# Matching a minibinder to the charged and oily surface of a helical bundle

How does a binder cover a greasy patch without stranding the polar groups around it? The target, a four helix bundle protein from Bacteroidota, presents leucines and aromatic rings beside charged side chains and backbone groups. Burying the hydrocarbon is generally favorable, but any polar group stripped of water needs a new partner.

Target sequence: MSGKIERFEDLTCWQSARDLVKLVFIHSRQGELSHDWDMRSQLKRAALSSQNNIAEGFCRYYKNEFIRFLDIAQSSVGEIQSMCYNLEDLDYLPVEAIEEIRSKATETRSRTLGLIRYLSTGRKTSENNPNA

Starting binder sequence: DDDDDDDDEQELFYFRVYTYVLQQNGDDDDVDIVEDLFQFIRVISSRIKELEKSGSEEAKKQKESLEDNLSDLQSQLEDLIQQ

This is the structural model for those sequences.
């Protein structure tokens, strides 16, 4: 595998979060969603939180710090997934736009949780580890 | 170039992790997740080399801390791929 520059821009989970930010910002300008300042603000904040926490955790160099920041990022994406039901219930966006956001949110969260899993693999409480 | 054995062992380790992931699912998402993990390992390694150049006592302490962090992560991945 060819080496790439060691930077957060090369993380696929970050790239997915960036795409999610783009979708949220673009779709926030249309439909009935464009008139609901509070919902727009919460969607945008959650999307940016996901992108920025991935980058910040990567730049900390420590596994446990990265896990902590990735967990915040995936939780922020969970907020977007939850709000997609409200967008649907209130007819705030066309179905296609809601599904576009929902699909990217699912992808972003899946990649982020997957990375957490690999970073955390094999972790056990040290209290009961006889060889630890 | 002077310590090629270390580079070869690291590449073999990455190959084993990659092969494990492909055997489990073959999903592009799983491969991408492992590549994200490798990017993190590489940035830790790069930071360690950077700190070694400093020579200050603070840099030595942080270098040792990051080496422990990296060793722990690599050991966890080894445990994963041995099933």
């Amino acid at each position: 595998m060819s080496g790439k520059i060691e930077r957060f821009e090369d993380l696929t989970c970050w790239q997915s979060a960036r795409d999610l930010v783009k979708l949220v910002f673009i779709h926030s300008r249309q439909g009935e969603l464009s008139h609901d300042w509070d919902m727009r603000s919460q969607l945008k904040r959650a999307a940016l939180s996901s992108q920025n926490n991935i980058a910040e955790g990567f730049c900390r160099y420590y596994k446990n710090e990265f896990i902590r920041f990735l967990d915040i990022a995936q939780s922020s994406v969970g907020e977007i997934q939850s709000m997609c039901y409200n967008l649907e219930d209130l007819d705030y966006l066309p179905v296609e736009a809601i599904e576009e956001i929902r699909s990217k949110a699912t992808e972003t969260r899946s990649r982020t949780l997957g990375l957490i899993r690999y970073l955390s693999t094999g972790r056990k409480t040290s209290e009961n580890n006889p060889n630890a | 170039d002077d310590d090629d054995d270390d580079d070869d062992e690291q590449e073999l380790f990455y190959f084993r992790v990659y092969t494990y992931v492909l055997q489990q699912n073959g999903d592009d998402d799983d491969v991408d997740i492992v590549e994200d993990l490798f990017q993190f390992i590489r940035v830790i390694s790069s930071r360690i080399k950077e700190l070694e150049k400093s020579g200050s006592e603070e840099a030595k302490k942080q270098k040792e801390s990051l080496e422990d962090n990296l060793s722990d992560l690599q050991s966890q991945l080894e445990d994963l791929i041995q099933q």

All structures and outcomes here come from computation, and none has been measured in an experiment.

The binder has 83 residues and meets the target mainly through its second and third helices. Helix 2 runs from target Arg111, past Leu115, Tyr118 and Leu119, toward Phe58 and Tyr61. Helix 3 lies alongside, near target Tyr62 and Lys63. Every replacement is in the binder, and each mutant is built from and compared with the running best, initially the starting design.

## Along helix 2

The first mutant, D32E/R47K, leaves predicted binding essentially unchanged. Binder Asp32 rests against target Thr12 and Arg111 and forms a salt bridge with the arginine. The longer Glu32 gives up that packing but keeps the bridge, while Lys47 lies against target Tyr61 as Arg47 does. Both replacements preserve charge, which may be why they are tolerated. Neither is carried forward.

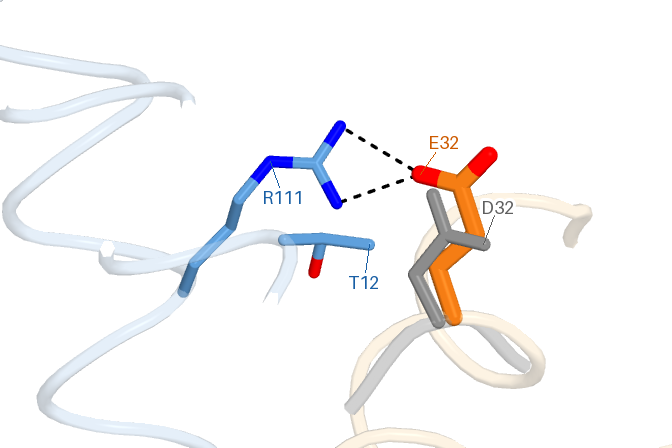
D32E beside target Thr12 and Arg111, with the old side chain gray, the new one orange and target residues blue. Dashes in these pictures mark polar contacts in a single prediction; the discussion ignores those that don't recur across predictions.

L37M/Q62E is predicted to impair binding. Binder Leu37 touches target Tyr118 and Leu119, whereas Met37 holds only the tyrosine. Binder position 62 merely grazes target Tyr62 as either residue. Elsewhere, binder Asp30 gains a salt bridge to target Arg117, and binder Asp72 loses one to target Lys63. Branched leucine may fit this patch better than flexible methionine, though the two replacements are not separated. The starting design stays.

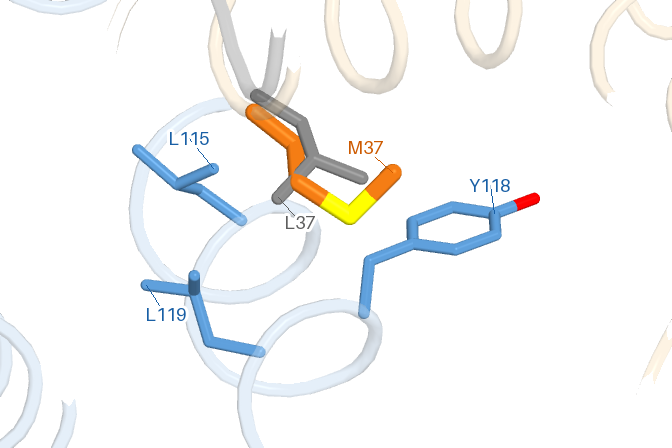
L37M with target Leu115, Tyr118 and Leu119.

With E35Y/Q39V, the modelled interaction gets stronger. Binder Glu35 has no lasting contact, but Tyr35 settles against target Thr12. Gln39 touches only target Leu11, while Val39 also meets Glu6, Asp10 and Phe58. The likely benefit is added nonpolar packing, although binder Val34 loses touch with target Tyr118. The pair shares the credit, and this mutant becomes the running best.

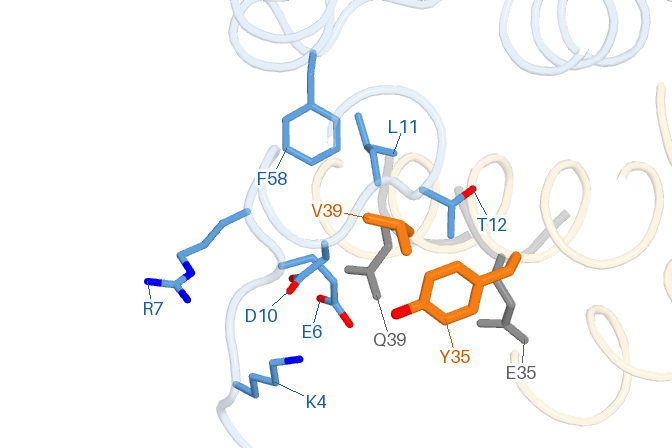
Q39V and E35Y among target residues including Glu6, Asp10, Leu11, Thr12 and Phe58.

## Around target Glu6, Lys63 and Leu119

R42Y/L73F is expected to reduce affinity sharply. In the running best, binder Arg42 lies against target Glu6, and binder Leu73 against target Lys63 and Leu119. The mutant cannot be placed reliably on the target, so its contacts are unknown. A rigid phenyl ring may be too bulky at 73, but losing a positive charge near Glu6 could also matter. It is discarded.

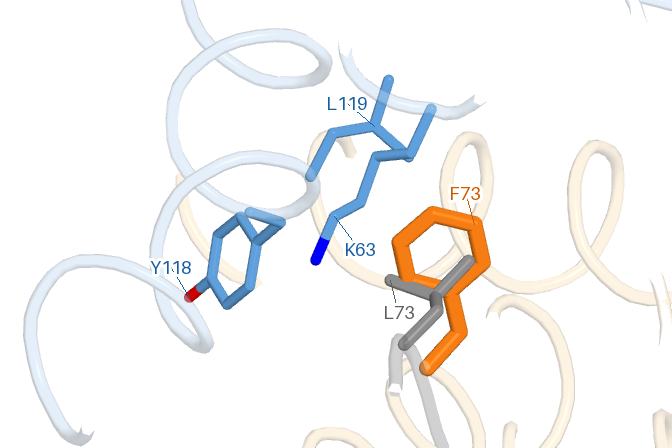
L73F near target Lys63, Tyr118 and Leu119.

R42P/L73F is likewise predicted to destabilize the complex severely and is dropped. Again, no trustworthy arrangement emerges. Proline lacks a backbone NH and tends to disrupt helices, adding a hazard of its own. The shared Phe73 is a suspect, but both mutants also remove Arg42, so the cause stays open.

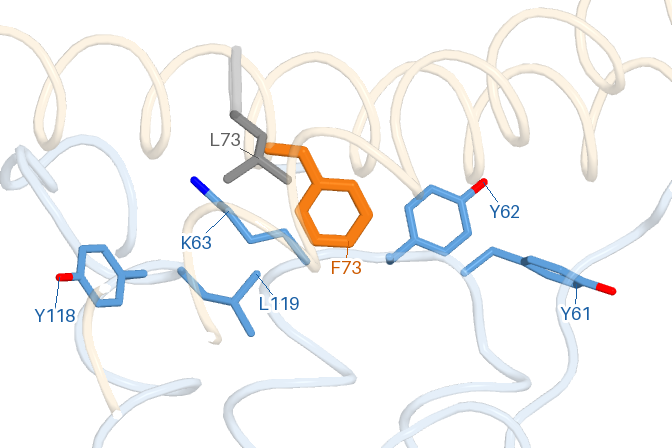
L73F, with the mutant laid onto the earlier design's pose, near target Tyr61, Tyr62, Lys63, Tyr118 and Leu119.

## The loop around target Tyr61 and Tyr62

Predicted binding stays about level with S65R/D72E. Binder Arg65 keeps the packing of Ser65 on target Tyr62 but loses its hydrogen bond. Glu72 reaches target Lys63 for a salt bridge, where Asp72 now has no stable contact. Binder Phe40 and Asn69 also slip off Tyr62. Gains and losses may cancel, and the running best stands.

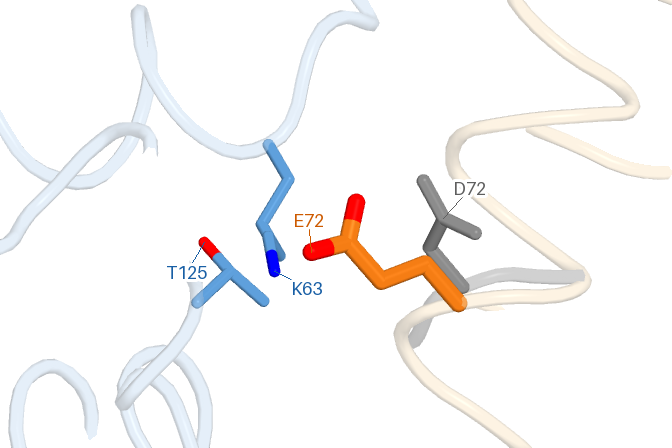
D72E with target Lys63 and Thr125.

D29E/F40Y is expected to enhance affinity. Binder Phe40 sits among target Phe58, Tyr61, Tyr62, Lys63, Phe66 and Leu119. Tyr40 gives up Phe58 and Tyr62, keeps the rest, and hydrogen bonds to the backbone of Tyr61 and Lys63. Tyrosine plausibly suits a greasy pocket edged by a loop, since its ring packs while its hydroxyl can satisfy backbone groups. Binder Glu29 retains the hydrogen bond of Asp29 to target Ser110 but trades a salt bridge with Arg111 for packing. Neither replacement is tested alone, and both enter the running best.

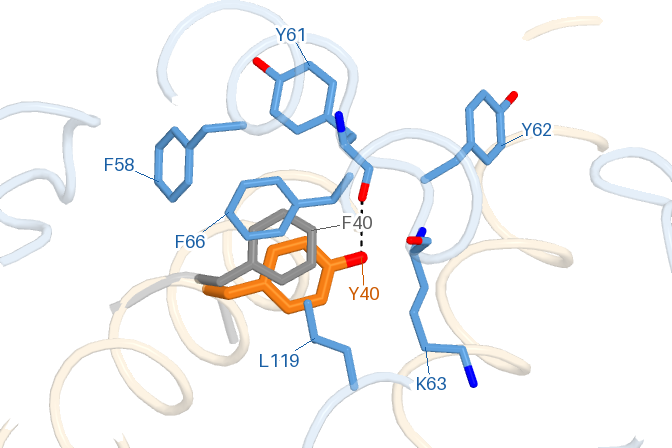
F40Y amid target Phe58, Tyr61, Tyr62, Lys63, Phe66 and Leu119.

E29L/N69D makes little difference to predicted binding. Binder Leu29 still leans on target Arg111 but cannot hydrogen bond to Ser110, suggesting that this bond is dispensable. Binder Asp69, like Asn69, packs against target Lys63 and hydrogen bonds to its backbone, with no salt bridge despite the new charge. The mutant is not kept.

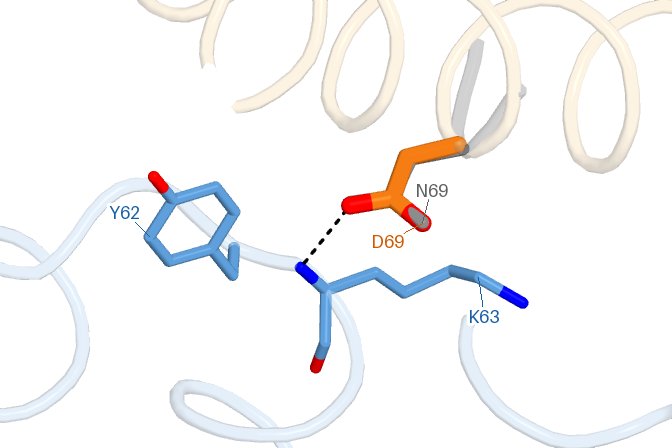
N69D beside target Tyr62 and Lys63.

For S65R/N69D, the modelled interaction is again about as strong as in the running best, which remains in place. Binder Arg65 stays on target Tyr62 and adds a hydrogen bond to Asn64, while Asp69 reproduces the contacts of Asn69. An extra hydrogen bond need not pay, perhaps because water serves these groups equally well.

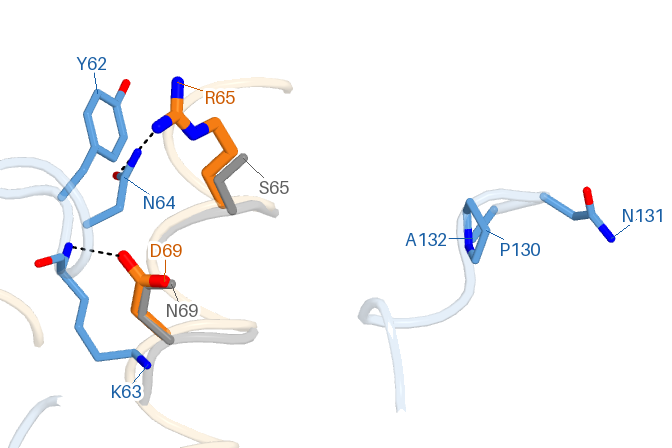
N69D and S65R with target residues including Tyr62, Lys63 and Asn64.

## Facing target Thr12 and Arg111

D32N/R47K is predicted to impair binding greatly. Binder Asn32 keeps the packing of Asp32 on target Thr12 and Arg111, but a neutral amide cannot form the salt bridge. Binder Glu29 also loses touch with Arg111. Lys47 still meets target Tyr61 and was tolerated earlier beside Glu32, so the missing charge at 32 is the likelier cause. The mutant is set aside.

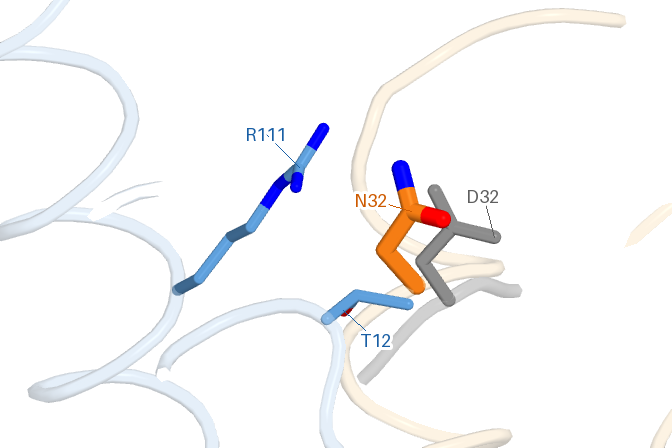
D32N facing target Thr12 and Arg111.

Predicted binding also falls steeply with D32N/N69D, which is not retained. Asn32 again packs without a salt bridge, while Asp69 keeps its usual contacts with target Lys63. Binder Glu29 now pairs with target Arg111, but leaves Ser110 and approaches the like-charged Glu107. Since N69D appears in two mutants with unchanged predicted binding, the evidence points to Asn32. A salt bridge from 29 apparently cannot substitute for one from 32.

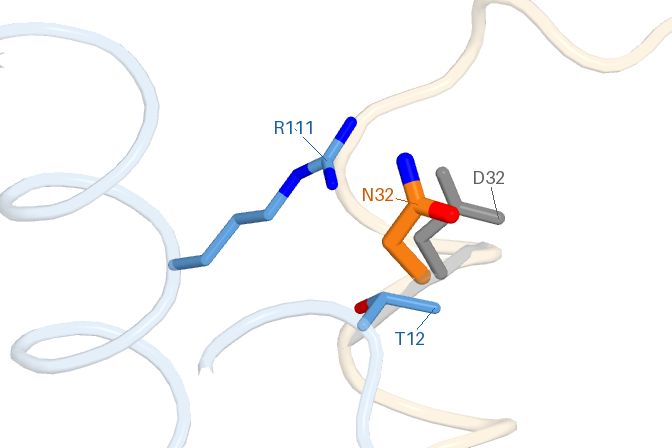
D32N in this mutant, with target Thr12 and Arg111.

The modelled interaction gets weaker with D32L/L80V, so the running best holds. Binder Leu32 loses the salt bridge and only brushes target Thr12 and Arg111, and Glu29 again turns to Arg111, close to Glu107. Binder position 80 exchanges a faint contact with target Tyr118 for one with Thr121. The result fits a need for negative charge at 32, though the contacts do not explain why the loss is milder than with asparagine.

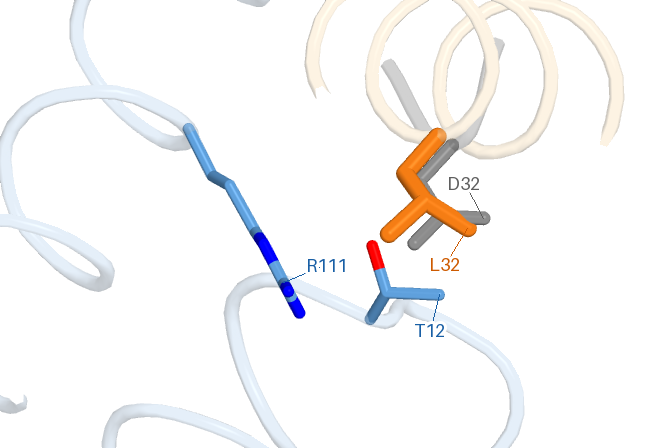
D32L next to target Thr12 and Arg111.

## Helix 3 against target Tyr118 and Leu119

L73Q/L77Q is expected to reduce affinity by a wide margin. Binder Leu73 packs against target Lys63 and Leu119, and Leu77 against Tyr118. Gln73 keeps Leu119 and hydrogen bonds to its backbone but loses Lys63, while Gln77 makes no persistent contact. New polar links from binder Asp72 and Gln76 do not compensate. Amides probably cover this oily surface poorly and may also loosen the binder's own helix packing. Both leucines stay.

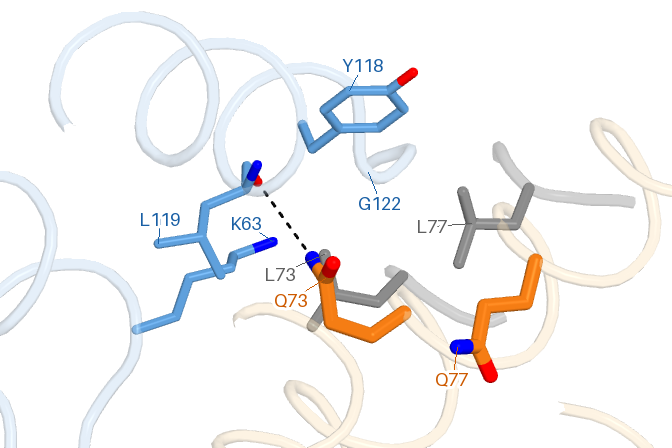
L73Q and L77Q near target Lys63, Tyr118, Leu119 and Gly122.

## The backbone of target Thr12 and Cys13

With D36Y/Y40F, predicted binding is drastically reduced, and the mutant is dropped. Binder Asp36 nestles against target Leu11, Thr12 and Leu115, hydrogen bonding to the Thr12 side chain and the backbone of Thr12 and Cys13. A small carboxylate suits such a cluster of donors, and tyrosine is unlikely to fit there. No dependable binding geometry emerges. Phe40 removes a hydroxyl, but earlier designs accommodate it, which makes Tyr36 the stronger suspect.

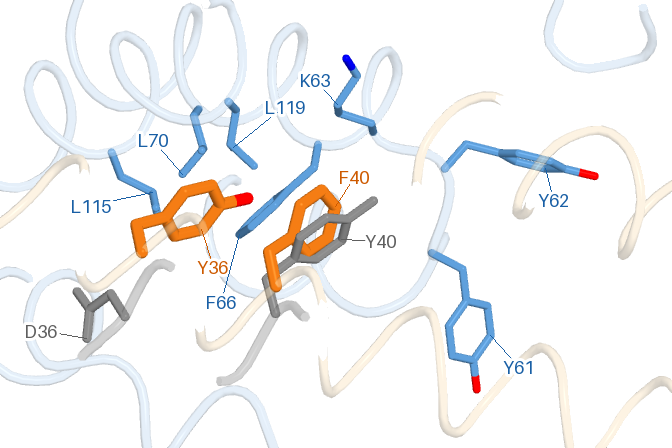
D36Y and Y40F, with the mutant laid onto the earlier design's pose, near target residues including Tyr61, Lys63, Phe66, Leu115 and Leu119.

D36W/L80Y is predicted to destabilize the complex strongly and is not adopted. The binder takes a different position, with Trp36 against target Lys63, Phe66 and Leu119, away from the partners of Asp36. Binder Tyr80 packs on target Tyr118 and Lys124, where Leu80 only skims Tyr118. The new aromatic contacts seem a poor exchange for the aspartate's hydrogen bonds.

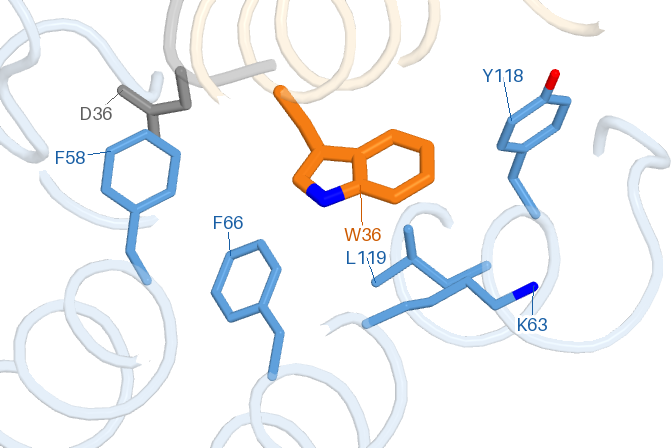
D36W, with the old binder laid onto the new pose, near target Phe58, Lys63, Phe66, Tyr118 and Leu119.

D36E/L37I is expected to reduce affinity heavily, so it too is left behind. The model finds no reliable placement for it. Binder Glu36 keeps the charge, but its extra methylene may misalign the hydrogen bonds to target Thr12 and Cys13. Ile37 branches closer to the backbone than Leu37 and may fit less well against target Leu115, Tyr118 and Leu119. Either could be responsible, so chemical similarity is no guarantee of tolerance.

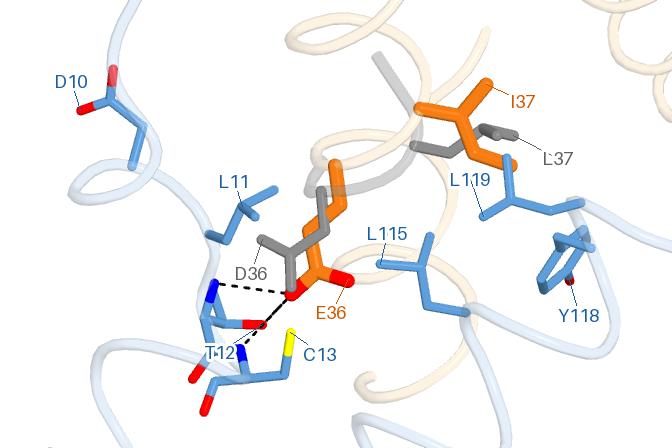
D36E and L37I with target residues including Thr12, Cys13, Leu115, Tyr118 and Leu119.

## What this target wants from a binder

The best design overall carries D29E/E35Y/Q39V/F40Y. Its predicted binding is improved over the start, and its interface is modelled with confidence.

Final binder sequence: DDDDDDDDEQELFYFRVYTYVLQQNGDDEDVDIVYDLFVYIRVISSRIKELEKSGSEEAKKQKESLEDNLSDLQSQLEDLIQQ

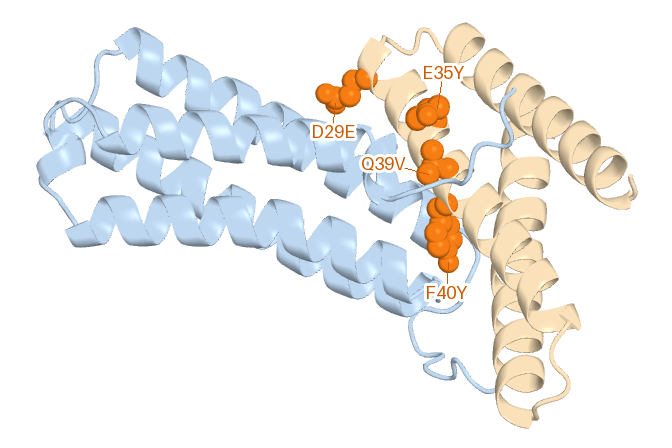
The whole final complex, with the target pale blue, the binder pale orange and side chains that differ from the start as orange spheres.

The predictions favor two acidic anchors on binder helix 2. Position 32 needs a carboxylate for target Arg111, with aspartate or glutamate apparently serving. Position 36 appears more exacting, with only aspartate seen to hold the backbone of target Thr12 and Cys13.

Around these anchors, the models favor leucines at binder positions 37, 73 and 77 over the target's Tyr118 and Leu119 patch. They also favor binder Tyr35 and Val39 together near target Leu11 and Thr12, and binder Tyr40, introduced with Glu29, against the target loop from Tyr61 to Lys63. Binder positions 29, 47, 65, 69 and 72 tolerate the alternatives tried without predicted gain.

The predictions argue against neutralizing binder position 32, enlarging 36, making 73 and 77 polar together, or combining Phe73 with the loss of Arg42.